Engineer: A tyrosine flanked by lysines stands out on one helix of the target, a pyruvate kinase C-terminal domain-containing protein from the bacterial candidate phyla. The binder is an antibody Fv, numbered sequentially along each chain.

Target: MKHEVYYWARPGKQNTDKTMEVALKRGKQLKIKHFVVASCSGYTTKRLLKKGEGISIISVSHQVGFRTSGQSEMSKKTEEYLTKKGVTVYTGTHFFGGLGRAIRFRFGGLEVEELAANTLRILGQGVKVAVEIAIMALDAGLIPYDKEVISIGGTGQGADTAIVCLPKHGKEFFSFDVREIICKPRLRK

Starting design: VH: QVQLVQSGSEVKKPGASVKVSCKASGYNFDYYEYSWVRQAPGQGLEWMGWIESNDGEVKYGNNLQGRVTVTTDTSTATAYMEVRSLTSDDTAVYYCARTPFYKGDMVLDVWGQGTLVTVSS VL: DVVMTQSPLSLPVTLGQPASISCRSSQSLDDILGNTSLNWFQQRPGQSPRRLIYKVSNRASGVPDRFSGSGSGTTFTLKISRVEAEDVGIYYCMQSDDYKATFGQGTKVEIK

Co-folded model of the target and the binder:
Amino acid sequence: MKHEVYYWARPGKQNTDKTMEVALKRGKQLKIKHFVVASCSGYTTKRLLKKGEGISIISVSHQVGFRTSGQSEMSKKTEEYLTKKGVTVYTGTHFFGGLGRAIRFRFGGLEVEELAANTLRILGQGVKVAVEIAIMALDAGLIPYDKEVISIGGTGQGADTAIVCLPKHGKEFFSFDVREIICKPRLRK
Amino acid sequence: QVQLVQSGSEVKKPGASVKVSCKASGYNFDYYEYSWVRQAPGQGLEWMGWIESNDGEVKYGNNLQGRVTVTTDTSTATAYMEVRSLTSDDTAVYYCARTPFYKGDMVLDVWGQGTLVTVSS
Amino acid sequence: DVVMTQSPLSLPVTLGQPASISCRSSQSLDDILGNTSLNWFQQRPGQSPRRLIYKVSNRASGVPDRFSGSGSGTTFTLKISRVEAEDVGIYYCMQSDDYKATFGQGTKVEIK
Repeated sequence: MKHEVYYWARPGKQNTDKTMEVALKRGKQLKIKHFVVASCSGYTTKRLLKKGEGISIISVSHQVGFRTSGQSEMSKKTEEYLTKKGVTVYTGTHFFGGLGRAIRFRFGGLEVEELAANTLRILGQGVKVAVEIAIMALDAGLIPYDKEVISIGGTGQGADTAIVCLPKHGKEFFSFDVREIICKPRLRK
Repeated sequence: QVQLVQSGSEVKKPGASVKVSCKASGYNFDYYEYSWVRQAPGQGLEWMGWIESNDGEVKYGNNLQGRVTVTTDTSTATAYMEVRSLTSDDTAVYYCARTPFYKGDMVLDVWGQGTLVTVSS
Repeated sequence: DVVMTQSPLSLPVTLGQPASISCRSSQSLDDILGNTSLNWFQQRPGQSPRRLIYKVSNRASGVPDRFSGSGSGTTFTLKISRVEAEDVGIYYCMQSDDYKATFGQGTKVEIK
């Protein structure tokens, strides 16, 4: 099988629309209907929603309290809009950033979750995010088990990375199957 | 019935501001984006700006940046456009038009009746 | 910025005869998904514009089948197979992305 991989010159938000276009094109070719997208404010999810037809979108936001204790970064108005359009909005503890982050903040050191995350970042921040949110969505029961999904991540805001994956639950992390990299930044910075 | 009804014509002096309203009926205002297009006498159509009604994101045409403000009020299902520091070159019919949240399939699918703004000394 | 250029700018036609309007863009309007957001609008004398054609070749609701659109990349055409008196007016092509739009200069269609 021969297929193109897209490489953006630099990471970041400016790649969002082209990332959505190439991810949606590959999804049609592979008949994949489940898309998982990282989105703090809903910006990235809206870009996918505007371009996608006949797909199931799971929008994974930052956990409540990520920036300010007790506060969500997605407005209630935006969440209601997305939900009305059929998007599932999920908020939960970050797979790589939960208890291990608390232990590091209190006692220092490098936690196993952080090591796993930084290993994935060799392929770029967007790949780490794409893997993370697919696990979170599967553990929440929002995507089918044993089916390919397209997971979309990025560097900071927006999207620059899309993968085809067969997700596994967090307890089976090392069985997670990244089957294709549809696009990613050529440079990590 | 789906329609956009604009406020009435206005005569303004140079240096004044004008605010045109565009009231929607017959559909859910929140699921649409709103554009403003003007047409000077005997001239073509010029896109002025755009607003996403849900989150208030805006974009403006290059020729009008800094003088034009577009807004929406979802509680009254009304879009607004304001042009400040009017000159005689701003004499035009101003149209509002909607775009549904579909990948451009129905871009500017419903138009208001137009509002004539005349700027004269 | 995308520039849209129409030709001709004035098109006198005889009733019952075909008419053809050309539109060129300064860059390709095709996206990676294969979509092309090129639209045609009609403005009859004294009226608001109305949409005729979207996505190059799709007629909007209520538009007679004598109107057709074609093209790809940077070159697009609106055709009227047999011009009727009600077809008098100005025709605009328009490109759009998700936010911004650019109109051509317009083509005035009038009966000789």

Analyst: Every structure and binding outcome here is a computed estimate, and none has been measured. The starting design has no reliable bound pose. Each mutant is compared with the template, the best design so far.

Engineer: How would heavy p.Ser53Arg/p.Asn54Pro, in CDR-H2, change the interaction with the target?

Analyst: It is predicted to strengthen it, and this mutant becomes the template. A pose emerges with heavy Pro54 against target Lys77 and Tyr81, while heavy Arg53 sits near the like charge of Lys77. Proline may stiffen the loop and offer a nonpolar surface, but neither replacement can be credited alone.

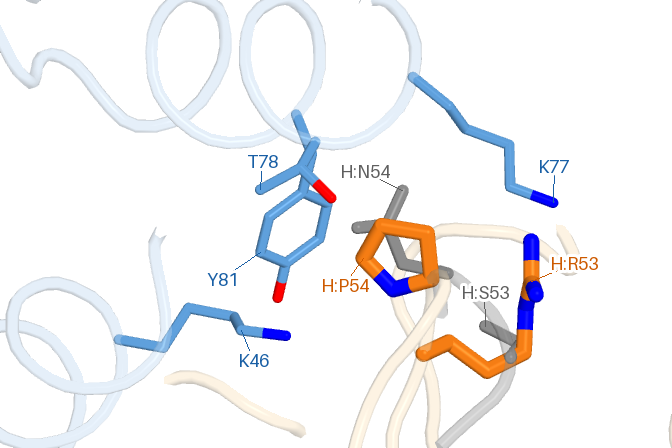
Heavy p.Ser53Arg/p.Asn54Pro near target Lys46, Lys77, Thr78 and Tyr81, with old side chains gray, new ones orange and target residues blue. Dashes in these pictures mark polar contacts in a single prediction; a bond that most other predictions lack is treated as absent in the text.

Engineer: I'm thinking about light p.Leu33Ile, in CDR-L1. Worth it?

Analyst: Probably not; binding is predicted to fall sharply. Light Leu33 rests on target Glu21, Leu24 and Lys25, and with isoleucine no dependable pose remains. Branching closer to the backbone may spoil the fit, even with equal hydrophobic bulk.

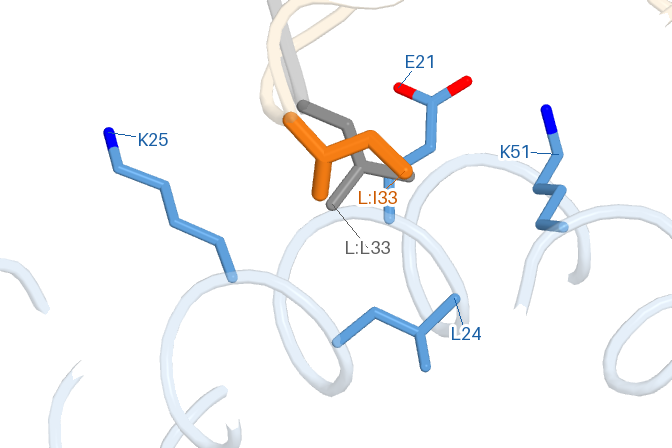
Light p.Leu33Ile with target Glu21, Leu24, Lys25 and Lys51.

Engineer: Does heavy p.Trp50Phe/p.Asp55Asn reduce affinity for the target?

Analyst: Yes, predicted affinity drops steeply, and the pose becomes uncertain. In the template's CDR-H2, Trp50 only grazes target Lys50, while Asp55 hydrogen-bonds to target Ser75. Losing a negative charge near lysines could hurt, as could shrinking the tryptophan; this mutant cannot separate the two.

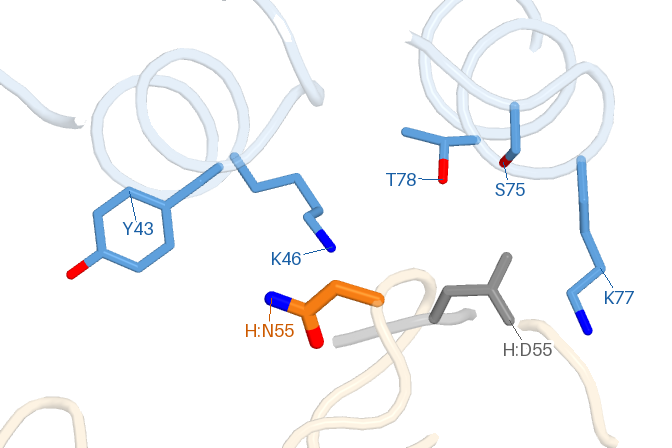
Heavy p.Asp55Asn, overlaid on the template's pose, with target Tyr43, Lys46, Ser75, Lys77 and Thr78.

Engineer: Does heavy p.Glu52Tyr weaken or strengthen the association?

Analyst: It weakens it greatly in the prediction. Heavy Glu52, in CDR-H2, forms a salt bridge with target Lys50. Tyrosine is neutral and bulkier, which probably explains why the mutant finds no convincing pose.

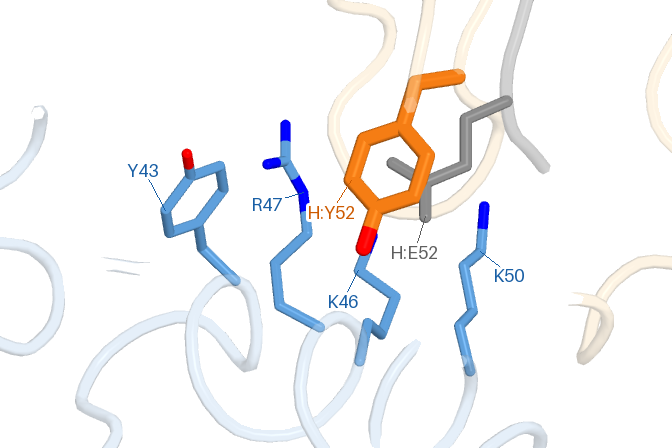
Heavy p.Glu52Tyr, overlaid on the template's pose, with target Tyr43, Lys46, Arg47 and Lys50.

Engineer: Explain briefly how heavy p.Asp30Glu, in CDR-H1, changes binding.

Analyst: It erodes predicted binding. Heavy Asp30 just brushes target Tyr81, yet the longer glutamate leaves the pose in doubt. The charge is unchanged, and so faint a contact doesn't explain the loss.

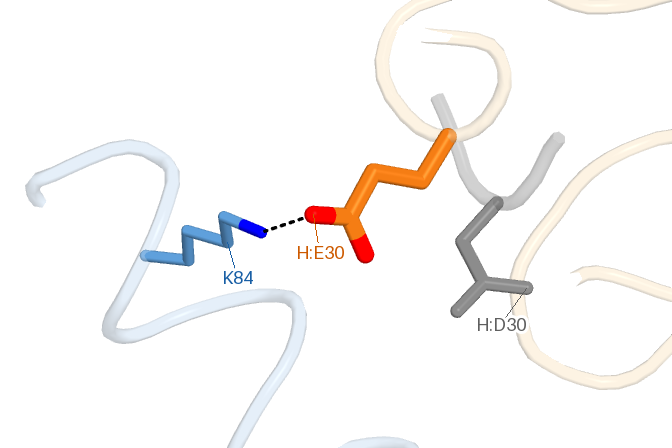
Heavy p.Asp30Glu with target Lys84.

Engineer: What would heavy p.Phe101Tyr, in CDR-H3, do to the interaction?

Analyst: It is expected to weaken it. Heavy Phe101 nestles against target Leu49, Lys50, Tyr81 and Lys85, whereas tyrosine yields no trustworthy pose. The added hydroxyl may make the rigid ring too long for that space.

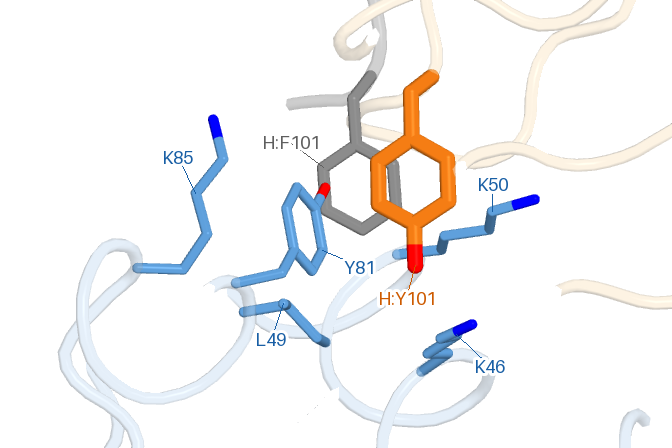
Heavy p.Phe101Tyr with target Lys46, Leu49, Lys50, Tyr81 and Lys85.

Engineer: Is light p.Asp31Ile, in CDR-L1, worth making?

Analyst: Probably not; a large fall in binding is predicted. Light Asp31 lies against target Glu21 despite their matching charges. Isoleucine removes that repulsion, yet the pose is no longer credible. The contacts don't account for this; aspartate may help shape the loop.

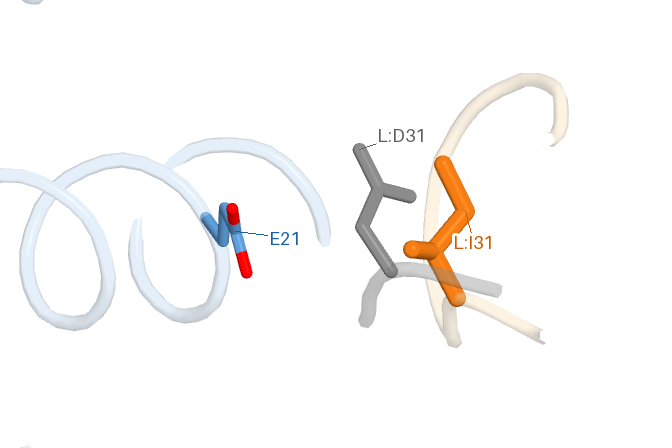
Light p.Asp31Ile, overlaid on the template's pose, with target Glu21.

Engineer: Does heavy p.Tyr102Glu, in CDR-H3, lower affinity?

Analyst: No, it raises predicted affinity, so the template now includes it. Heavy Tyr102 has no lasting target contact, and glutamate only skims target Lys50. Elsewhere, heavy Asp30 gains a salt bridge with target Lys77, and heavy Phe101 reaches target Lys46. The benefit may be indirect, with extra negative charge suiting this basic surface.

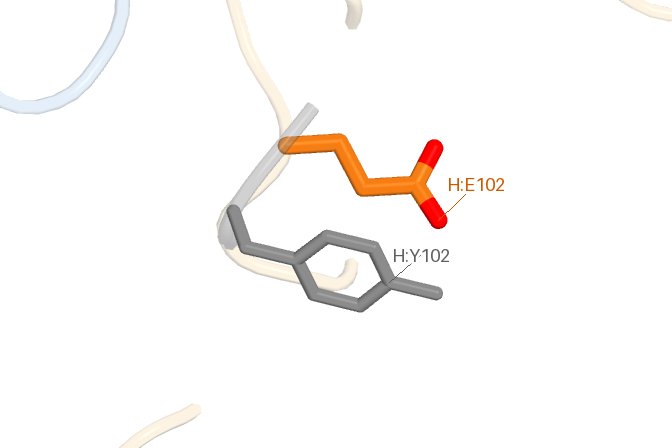
Heavy p.Tyr102Glu, with no target residue close enough to be drawn.

Engineer: Does heavy p.Glu57Ala/p.Lys59Leu, in CDR-H2, loosen or tighten the association?

Analyst: It loosens it considerably in the model, leaving no reliable pose. Heavy Glu57 makes a salt bridge with target Arg47, while heavy Lys59 has no consistent target contact. Alanine gives up both charge and reach, a plausible cost, but the leucine could also be responsible.

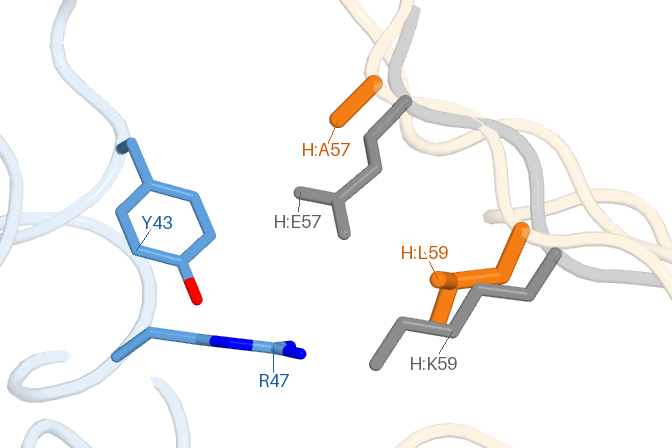
Heavy p.Glu57Ala/p.Lys59Leu with target Tyr43 and Arg47.

Engineer: How does heavy p.Phe101Tyr change binding now that heavy Glu102 is beside it?

Analyst: It erodes computed binding here too. Phenylalanine now lies against target Lys46, Leu49, Lys50 and Tyr81, and tyrosine again leaves the pose unresolved. The new neighbor apparently doesn't help accommodate the hydroxyl.

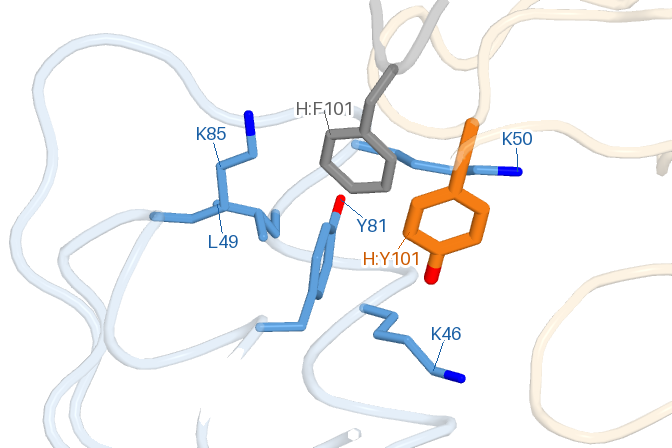
Heavy p.Phe101Tyr beside target Lys46, Leu49, Lys50, Tyr81 and Lys85.

Engineer: How would heavy p.Tyr31Trp/p.Phe101Gln change the interaction?

Analyst: It likely wouldn't change predicted binding, and the template stays. In CDR-H1, Trp31 keeps the tyrosine's packing on target Tyr81 and Lys84 and adds Lys85. Heavy Gln101 loses target Leu49 and only brushes Lys46, Lys50 and Tyr81. The larger ring may offset that loss, or flexible glutamine may simply be tolerated where rigid tyrosine is not.

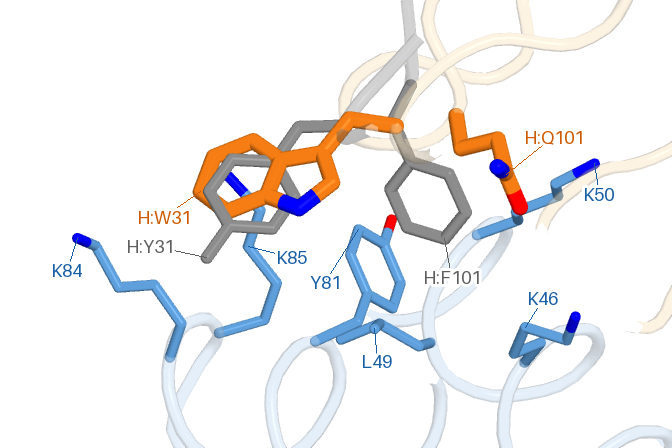
Heavy p.Tyr31Trp/p.Phe101Gln with target Lys46, Leu49, Lys50, Tyr81, Lys84 and Lys85.

Engineer: I'm considering heavy p.Pro54Ala. Worth it?

Analyst: Probably not; binding is expected to drop a long way. Heavy Pro54 sits against target Thr78 and Tyr81, and alanine gives no firm pose. This isolates the proline's contribution, which probably comes from its ring's packing, its restraint of the backbone, or both.

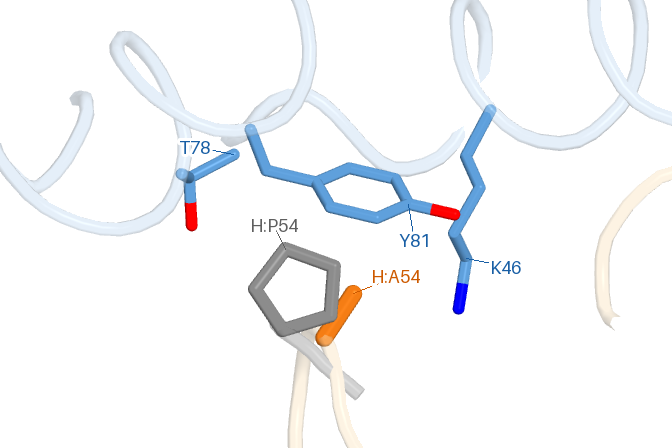
Heavy p.Pro54Ala with target Lys46, Thr78 and Tyr81.

Engineer: Does light p.Tyr99Leu, in CDR-L3, reduce affinity?

Analyst: Yes, modelled affinity falls markedly. Light Tyr99 leans on target Arg47, and with leucine the placement becomes uncertain. An aromatic face suits arginine's flat, charged end in a way leucine probably cannot match.

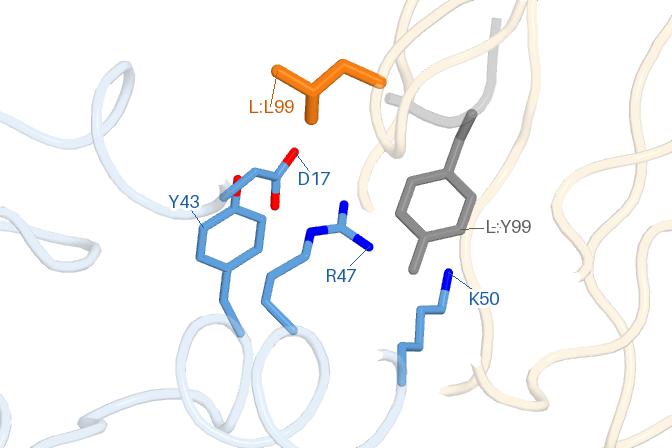
Light p.Tyr99Leu with target Asp17, Tyr43, Arg47 and Lys50.

Engineer: Does light p.Ile32His, in CDR-L1, weaken or strengthen the association?

Analyst: It weakens it severely, by prediction. Light Ile32 packs against target Glu21 and Val22, and its backbone hydrogen-bonds to Glu21. The histidine mutant has no dependable pose, perhaps because a polar ring fits this nonpolar contact poorly and displaces the backbone.

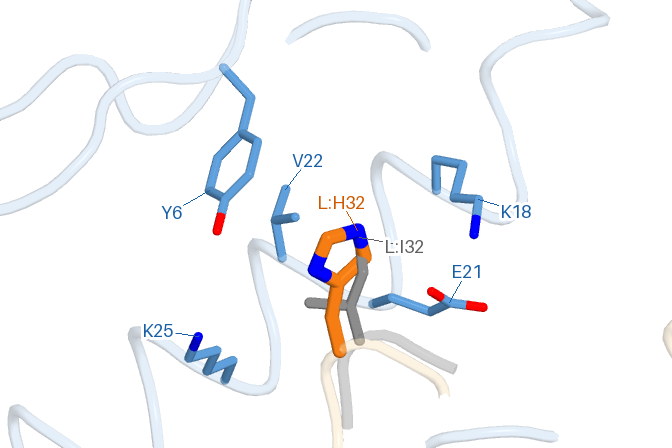
Light p.Ile32His with target Tyr6, Lys18, Glu21, Val22 and Lys25.

Engineer: Explain briefly how heavy p.Glu33Asp, in CDR-H1, changes binding.

Analyst: It boosts predicted binding greatly, and this mutant takes over as the template. Both acids form a salt bridge with target Lys50, but the surroundings shift. Heavy Glu57 gains packing on target Tyr43, and light Tyr99 gains hydrogen bonds to target Asp17 and Arg47. Heavy Phe101 gives up target Lys46, Leu49 and Tyr81. The shorter side chain may let the antibody settle into a better position while keeping the charge pair.

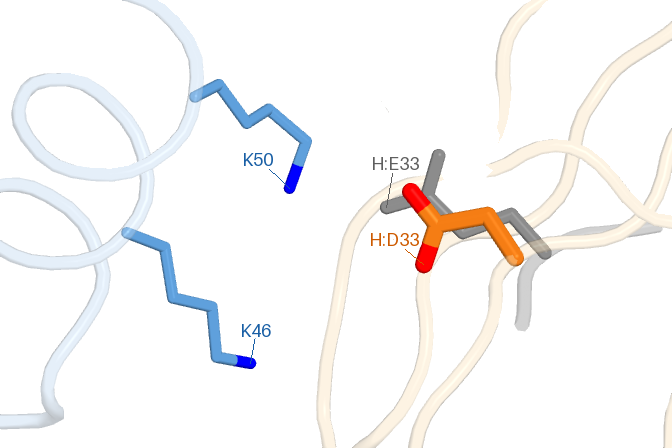
Heavy p.Glu33Asp with target Lys46 and Lys50.

Engineer: How would heavy p.Glu57Met change the interaction?

Analyst: Predicted binding is about the same, so the template is unchanged. Heavy Glu57 forms salt bridges with target Lys13 and Arg47 and rests on Tyr43; methionine packs against Tyr43 and Arg47 instead. Light Asp31 also loses its packing on target Glu21, light Ile32 its hydrogen bond to Glu21, and light Tyr99 its packing on target Lys50. Given the earlier alanine mutant, reach may matter more than charge here, though that mutant carried a second replacement.

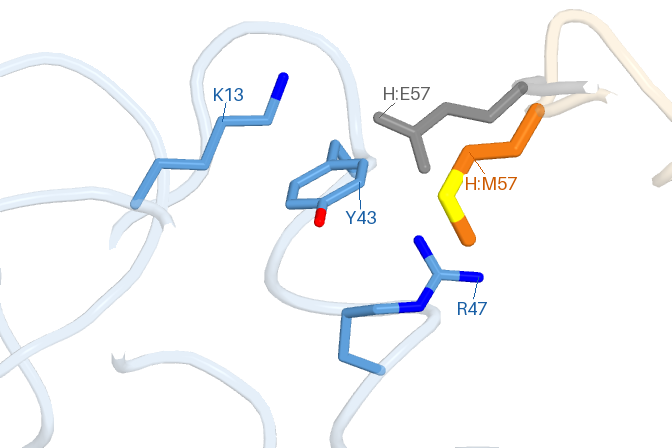
Heavy p.Glu57Met with target Lys13, Tyr43 and Arg47.

Engineer: Which design comes out best overall?

Analyst: The one carrying heavy p.Glu33Asp/p.Ser53Arg/p.Asn54Pro/p.Tyr102Glu, with the light chain unchanged. It has a confidently modelled interface and is predicted to bind far better than the start.

Final design: VH: QVQLVQSGSEVKKPGASVKVSCKASGYNFDYYDYSWVRQAPGQGLEWMGWIERPDGEVKYGNNLQGRVTVTTDTSTATAYMEVRSLTSDDTAVYYCARTPFEKGDMVLDVWGQGTLVTVSS VL: DVVMTQSPLSLPVTLGQPASISCRSSQSLDDILGNTSLNWFQQRPGQSPRRLIYKVSNRASGVPDRFSGSGSGTTFTLKISRVEAEDVGIYYCMQSDDYKATFGQGTKVEIK

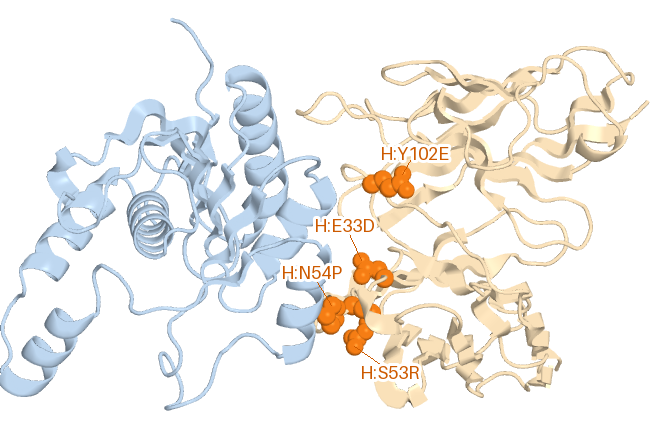
The whole final complex, with the target pale blue, the binder pale orange and side chains that differ from the start as orange spheres.

Engineer: So what does this target want from a binder?

Analyst: The predictions favor acids facing its basic helices. Heavy Asp33 and Glu52 pair with target Lys50, Glu52 also with Arg47, and heavy Asp30 with Lys77. Length matters, as aspartate beats glutamate at heavy 30 and 33. Heavy Asp55 hydrogen-bonds to target Ser75 and Thr78, while heavy 57 accepts either glutamate or methionine against Tyr43 and Arg47. In CDR-H3, Lys103 pairs with target Glu53, the backbone of Gly104 bonds to that of target Lys50, and Glu102 seems to help indirectly.

The favored packing comes from heavy Pro54 and an aromatic at heavy 31 against target Tyr81, light Tyr99 against target Arg47, and light Ile32 and Leu33 around target Glu21. The predictions argue against tyrosine at heavy 52 or 101, alanine at heavy 54 and leucine at light 99. They also favor leaving light 31 to 33 alone, where even removing an apparent charge clash or swapping leucine for its isomer is costly.